User: The target is the head-to-tail stopper.

Target sequence: MPLNISDYQTVIPTRVVDEANNTRAPLPPIDVVAFLDEPQVLLDSQGKRFVQTGILRVRRGSDLKAGDEVLLPEGIFGVVGAPTGNRNHCMTGADFGWARYKIRRGG

Starting antibody Fv, numbered sequentially along each chain: VH: QVQLVQSGAEVKKPGSSVKVSCKAFGGSFDDYIISWVRQAPGQGLEWMGRIIPMAGTANYAQKFQGRVTLIADKSTNTAYMELSSLRSEDTAVYYCAGLDYKHIHSAFGIWGQGTMVTVSS VL: DIQMTQSPSSLSASVGDRVTITCRASQGIYDYLAWYQQKPEKAPKSLIYAASKLQSGVPSRFSGSGSGTDFTLTISSLQPEDFATYYCQQYNGLPLTFGGGTKVEIK

A model of the two together, with the target as the first chain:
């Protein structure tokens, strides 16, 4: 399924380059469409905490991988696991040319 | 160490526009997200918007949508904030502030010195 | 928009006192919370990021705690140079918002 170009947003992913100092480097800009779930509320001794998951659709061939982060207007989300739909051949008609990444923040 | 240096104070009449500059020294502002924050006399801090030079995009607080324009000029390493249709309540010190991609989870680590904009009839 | 409610609006304390300033978010912001110090006619200076992490060059008498919605800045032993106004700020998502500020006066 083709996406309406007006649904795209350009974001800057970041990747850890120094784990000891928790330093990241920006990656080249990518065009994405984000589908965010409603935040879930967790209550513990430190107060209220929120977790939010979603799907990030990125053009196939992106160098995005688990542990990368993307800066969305809704906040900073981490990429979870391997992508789907990132192949030379069509995975499904609806997602041709796109890879899907699970994303998460909080918890 | 990157420094942000802003243009000088301005006095403006209601209905006019102002354009405040923010020049980066000691590094490329492509490595930063640049926000604009204002502070009316005796009052708190108010975020106006940000520009992401690497992505070529800007985001605005709804209150300022349609009146503020943020610009990044890579050739001069300078960001600009233009505010139109000025009112007396726009009298404030205007700051630019930078967020380094190396530490994207941190706060604004560098700030310009501020630019006083006075709007009076 | 996420409202940040800061208290108290002002306080007076003696050199050596322990000072506590609180900040409450109207919704969960995880640990995306910063504290700034601002002296008269100066730009704000970052003290704390990620709710509890000390910015480089900031004295260790400053500490931050909290997550979710309730946050605290603590100055363990107030010094004369700590006379300033303190602001919390959320960076969970846009628009970025600040607390109303806490003016700390030294007796």
């Amino acid at each position: 399924m083709p996406l309406n170009i007006s649904d795209y947003q350009t974001v800057i992913p970041t990747r850890v380059v120094d784990e000891a100092n928790n330093t990241r480097a920006p990656l080249p800009p990518i065009d994405v469409v984000a589908f965010l779930d409603e935040p879930q509320v967790l209550l513990d001794s430190q107060g209220k905490r929120f977790v939010q998951t979603g799907i990030l659709r990125v053009r196939r061939g992106s160098d995005l991988k688990a542990g990368d982060e993307v800066l969305l207007p809704e906040g900073i989300f981490g990429v979870v696991g391997a992508p789907t739909g990132n192949r030379n051949h069509c995975m499904t008609g609806a997602d041709f040319g796109w890879a899907r990444y699970k994303i998460r923040r909080g918890g | 160490q990157v420094q942000l240096v802003q243009s000088g104070a301005e006095v403006k009449k209601p209905g006019s526009s102002v354009k405040v500059s923010c020049k980066a020294f000691g590094g490329s502002f492509d490595d930063y997200i640049i926000s604009w924050v204002r502070q009316a006399p005796g009052q708190g801090l108010e975020w106006m918007g940000r520009i992401i030079p690497m992505a070529g995009t800007a985001n605005y607080a709804q209150k300022f949508q349609g009146r503020v324009t943020l610009i990044a000029d890579k050739s001069t390493n300078t960001a600009y904030m233009e505010l139109s249709s000025l009112r007396s309540e726009d009298t404030a010190v205007y700051y630019c502030a930078g967020l380094d991609y190396k530490h994207i989870h941190s706060a604004f680590g560098i700030w310009g010195q501020g630019t006083m904009v006075t709007v009076s009839s | 928009d996420i409202q940040m409610t800061q208290s108290p609006s002002s306080l007076s304390a003696s050199v050596g006192d322990r000072v506590t300033i609180t900040c409450r978010a109207s919704q969960g912001i995880y640990d995306y919370l910063a504290w700034y110090q601002q002296k008269p006619e100066k730009a704000p200076k970052s003290l704390i990021y990620a709710a509890s992490k000390l910015q480089s060059g900031v004295p260790s008498r400053f500490s931050g705690s909290g997550s979710g919605t309730d946050f605290t800045l603590t100055i363990s032993s107030l010094q004369p140079e700590d006379f300033a106004t303190y602001y919390c700020q959320q960076y969970n998502g846009l628009p970025l918002t600040f607390g109303g500020g806490t003016k700390v006066e030294i007796k």

Expert: All structures and outcomes here are computed predictions, not assay measurements.

User: Is binding to the target enhanced by the light Y30S candidate?

Expert: No, it is predicted to be diminished. In CDR-L1, Y30 rests against target F50, R105 and G106 and hydrogen-bonds to the F50 backbone. Serine, probably too short, keeps no steady contact, and light N92 also loses a hydrogen bond to target R105. The starting design remains the baseline.

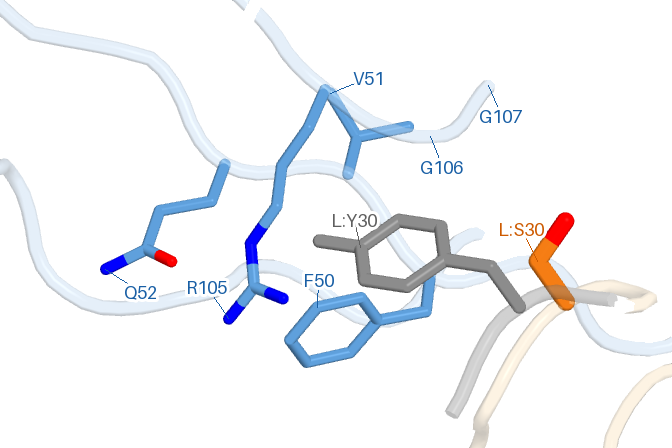
Light Y30S near target F50, R105 and G106, with the old side chain gray, the new one orange and target residues blue. In every panel, a dashed line is a polar contact in that particular model; the description keeps to bonds found in a majority of the models.

User: Characterise the effect of heavy M54K on binding.

Expert: Favourable: predicted binding improves. This CDR-H2 residue lies against target I12 and P26 both before and after. Lysine's hydrocarbon stem can stand in for methionine, though the contacts don't explain the gain. K54 joins the baseline.

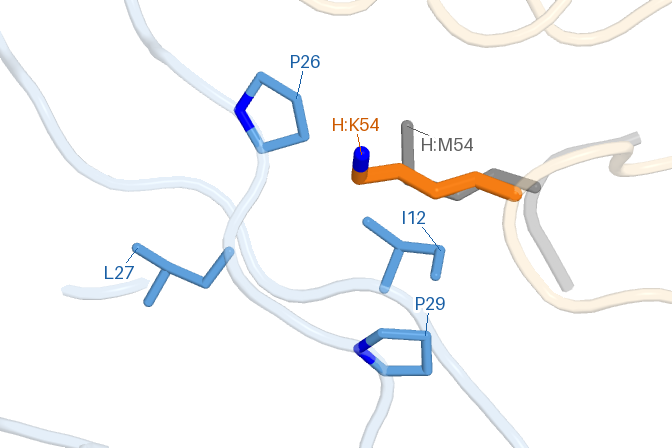
Heavy M54K beside target I12 and P26.

User: Might a candidate with heavy I33V, heavy Y101F and light Y30F be expected to bind more poorly?

Expert: No; it is expected to bind better. Heavy 33, in CDR-H1, only grazes target L71 either way. In CDR-H3, F101 keeps tyrosine's contacts with target I12 and P26 and adds T14. Light F30 retains target F50, R105 and G106 and adds V51. Rings without hydroxyls may suit these partly nonpolar surfaces, but no single mutation can be credited. All three carry forward.

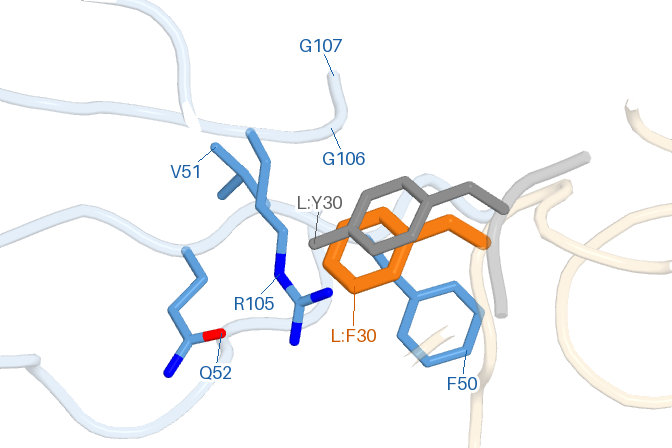
Light Y30F among target F50, V51, R105 and G106.

User: Could light D31N give the binder a tighter hold?

Expert: No, the predicted hold stays similar. Neither residue at this CDR-L1 position makes steady contact with the target, which may be why removing the charge matters little. The baseline keeps D31.

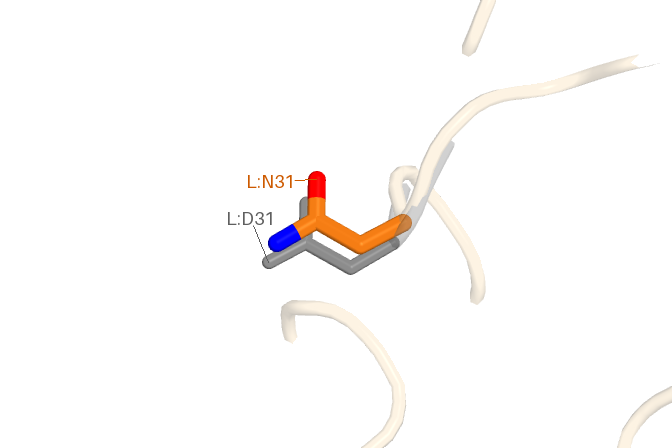
Light D31N, with no target residue close enough to draw.

User: Is binding enhanced by heavy K102A with light G28R and F30N?

Expert: Yes, it is predicted to be enhanced. Heavy 102, in CDR-H3, keeps its backbone-to-backbone hydrogen bond with target R24, which needs no long side chain. Light G28 merely brushes target F50, whereas arginine reaches V41 and F50 and hydrogen-bonds to the G47 backbone. Light N30 gives up target V51, R105 and G106, but lies against R49 and F50 and hydrogen-bonds to the F50 backbone.

The new CDR-L1 bonds plausibly help, although the mutations' separate effects are unknown. This candidate becomes the baseline.

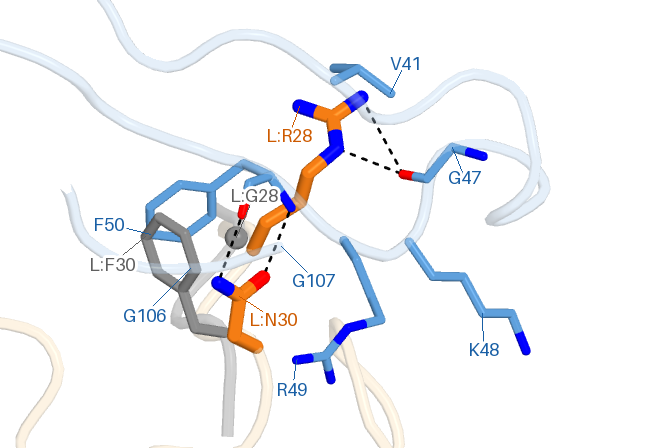
Light F30N and G28R near target V41, G47, R49 and F50.

User: Characterise the effect of heavy R50S, F101D and I104F together.

Expert: Unfavourable: predicted binding suffers greatly, and the binder cannot be placed reliably. In the baseline, R50 in CDR-H2 meets target L71, F101 covers I12, T14 and P26, and I104 in CDR-H3 meets I76. Shortening the first, charging the second and enlarging the third could each disturb these largely nonpolar contacts. None is kept.

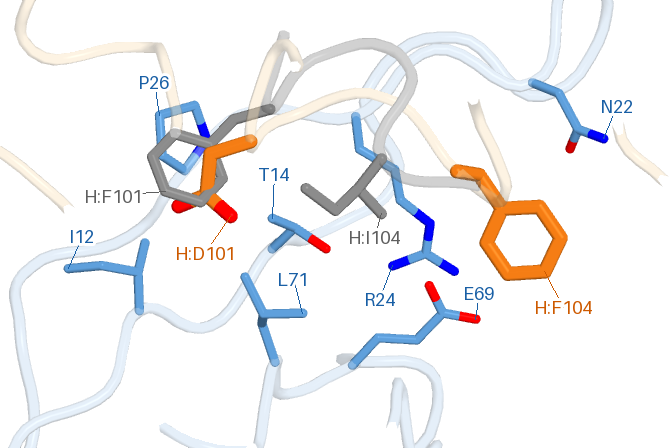
Heavy I104F and F101D laid onto the earlier pose, near target I12, T14, P26, E69 and L71.

User: Might heavy R50H alone be expected to bind more poorly?

Expert: Yes, far poorer binding is expected, with no dependable binding arrangement. Histidine is shorter and usually uncharged, so it may fail to replace arginine's contact with target L71 or its support of neighbouring binder loops. R50 stays.

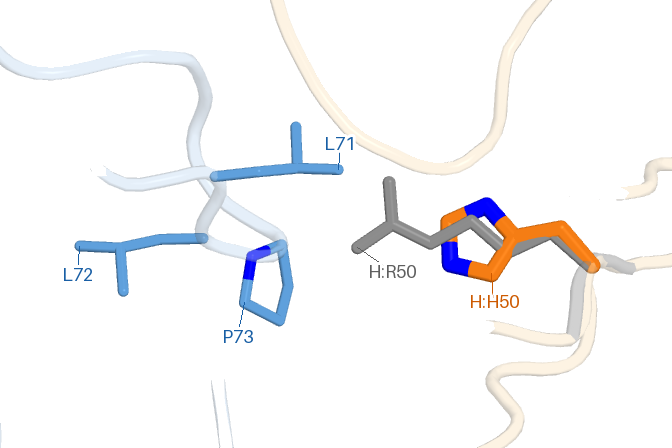
Heavy R50H laid onto the earlier pose, beside target L71, L72 and P73.

User: Could heavy F101S give a tighter hold?

Expert: No, a much looser hold is predicted, and the binder's position becomes uncertain. Serine presumably leaves bare the target patch of I12, T14 and P26 that the ring covers. The baseline keeps F101.

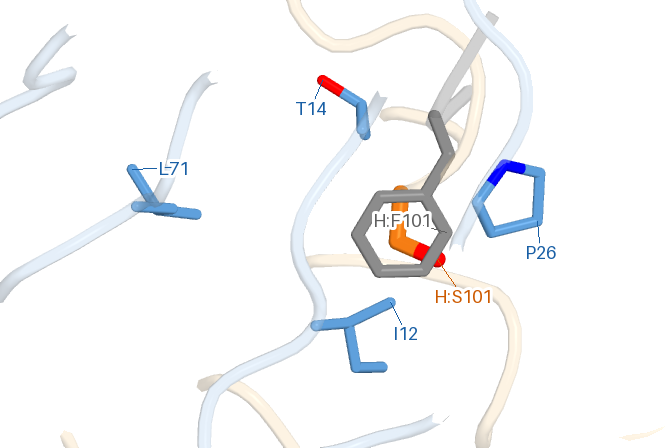
Heavy F101S near target I12, T14, P26 and L71.

User: Is binding enhanced by heavy R50F and F101L with light G93E?

Expert: No, predicted binding is greatly diminished, with no trustworthy model of the complex. The heavy replacements are hydrophobic, but may have the wrong shapes for target L71 and the I12 patch. Light G93, in CDR-L3, skims target P73, E74 and G75, where glutamate could crowd the surface or repel E74. The cause isn't isolated, and the baseline stands.

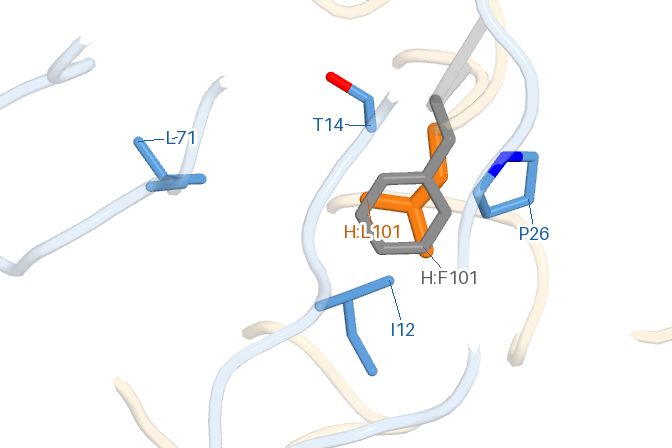
Heavy F101L near target I12, T14, P26 and L71.

User: Characterise the effect of heavy R50L and F101S with light N30Q.

Expert: Unfavourable: predicted binding falls sharply, and the placement is unreliable. F101S does comparable harm alone. That leaves open whether leucine can serve against target L71, or whether the longer glutamine can keep light N30's bond to the target F50 backbone. All three are dropped.

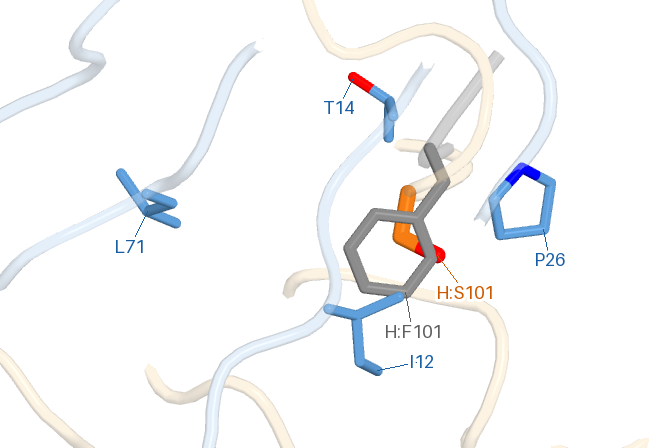
Heavy F101S, from this combination, near target I12, T14 and P26.

User: Might heavy H105Y with light N30F and L94V be expected to bind more poorly?

Expert: Yes, much poorer binding is expected. Heavy Y105, in CDR-H3, still touches target E69 and I76 but lacks histidine's hydrogen bond to E69. Light F30 regains target V51, R105 and G106, while losing R49 and the bond to the F50 backbone. Light V94, in CDR-L3, preserves leucine's contact and backbone bond with target P73.

The two missing bonds are plausible causes, though F30 also appears in an earlier improvement. The baseline is unchanged.

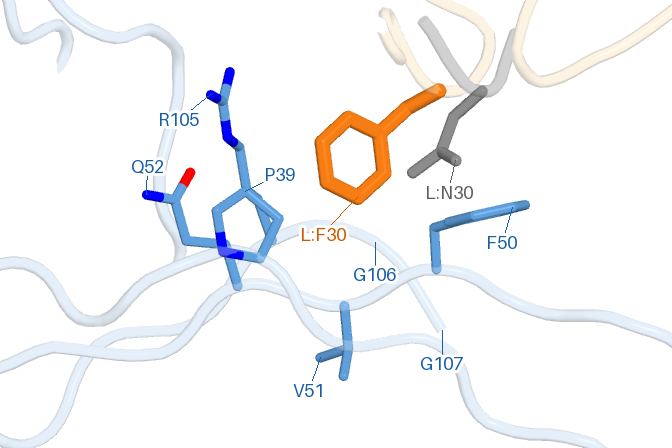
Light N30F among target F50, V51, R105 and G106.

User: Could heavy F101M with light N30L and N92R give a tighter hold?

Expert: No, the predicted hold is far looser, and no credible arrangement emerges. Methionine lacks F101's flat ring, and leucine's side chain cannot hydrogen-bond to target F50. Light N92, in CDR-L3, bonds to target R105 through both backbone and side chain, so arginine there would bring like charges together. Any of these might contribute, and none is kept.

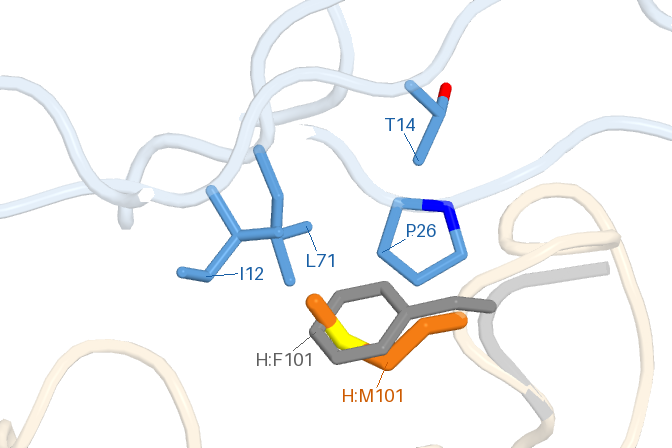
Heavy F101M laid onto the earlier pose, near target I12, T14 and P26.

User: Is binding enhanced by heavy A55T and H105Q with light N30I?

Expert: No, it is predicted to be greatly diminished, with the binder's location in doubt. Heavy A55, in CDR-H2, sits against target T10 and I12, where branched threonine may not fit. Glutamine may not reproduce heavy H105's bond to target E69, and isoleucine lacks light N30's bonding amide. Their effects can't be separated, and the baseline stands.

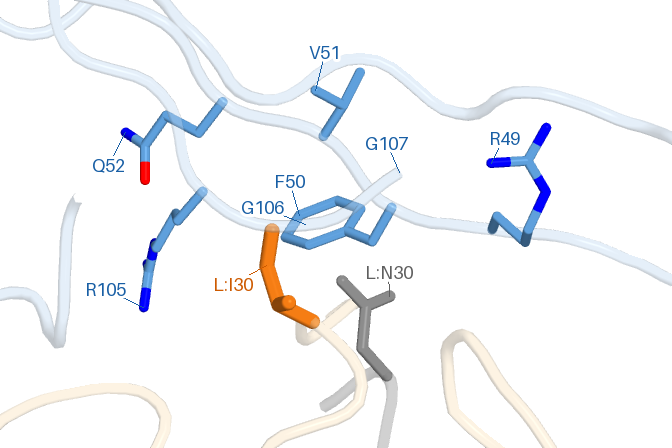
Light N30I near target R49, F50 and R105.

User: Characterise the effect of heavy N59K.

Expert: Unfavourable: predicted binding suffers greatly. Both asparagine and lysine at this CDR-H2 position only graze target P73, so the contacts don't explain the loss. N59 stays.

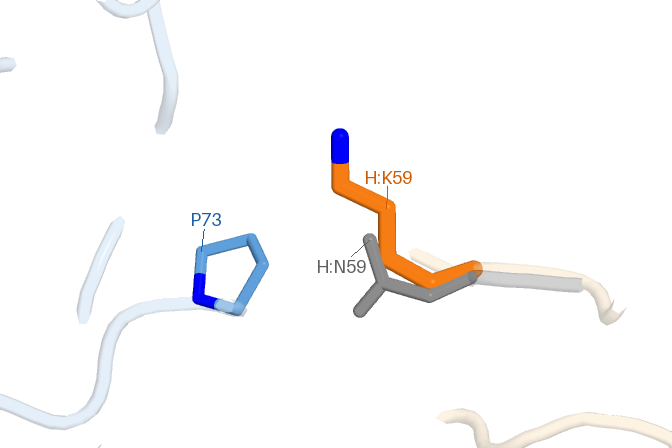
Heavy N59K beside target P73.

User: Might heavy A55H be expected to bind more poorly?

Expert: Yes, far poorer binding is expected, and the complex cannot be modelled with confidence. Alanine's methyl lies against target T10 and I12, probably leaving too little room for a ring. A55 stays.

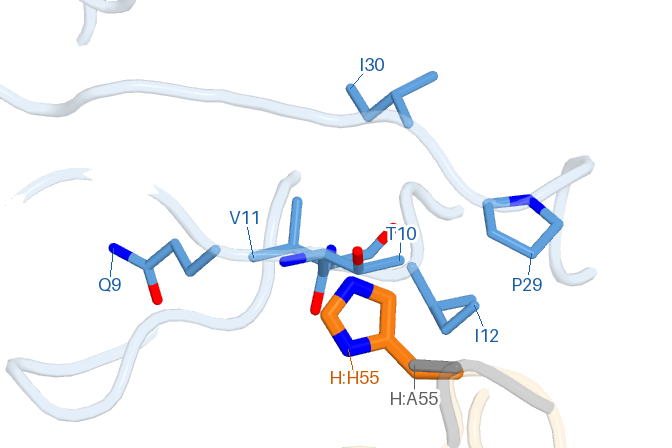
Heavy A55H laid onto the earlier pose, near target T10, V11 and I12.

User: Which design is best overall?

Expert: The one with heavy I33V, M54K, Y101F and K102A and light G28R and Y30N. It is predicted to bind far better than the start, with a confidently modelled interface.

Its sequence: VH: QVQLVQSGAEVKKPGSSVKVSCKAFGGSFDDYVISWVRQAPGQGLEWMGRIIPKAGTANYAQKFQGRVTLIADKSTNTAYMELSSLRSEDTAVYYCAGLDFAHIHSAFGIWGQGTMVTVSS VL: DIQMTQSPSSLSASVGDRVTITCRASQRINDYLAWYQQKPEKAPKSLIYAASKLQSGVPSRFSGSGSGTDFTLTISSLQPEDFATYYCQQYNGLPLTFGGGTKVEIK

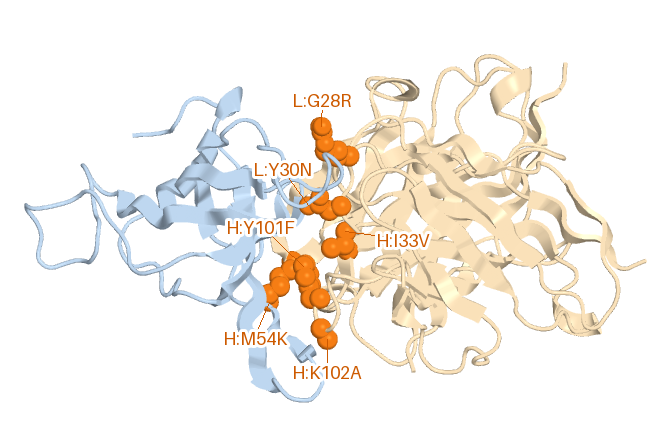
The final complex, with the target pale blue, the binder pale orange and side chains that differ from the start as orange spheres.

User: What does this target want from a binder?

Expert: On the heavy chain, the predictions favour an aromatic ring at 101 over target I12, T14 and P26, lysine at 54 alongside it, small alanine at 55 against T10 and I12, and arginine at 50 against L71. Alanine suffices at 102 for the backbone bond to target R24. The best design also keeps hydrophobic I104 against target I76 and H105 bonded to E69, though neither is changed alone.

On the light chain, they favour the combination of R28 and N30, which flank target F50 and bond to the G47 and F50 backbones. Y32, N92 and L94 add hydrogen bonds to target G106, R105 and P73, respectively.

The clearest things to avoid are serine at heavy 101 or light 30, histidine at heavy 50 or 55, and lysine at heavy 59, each of which weakens predicted binding on its own.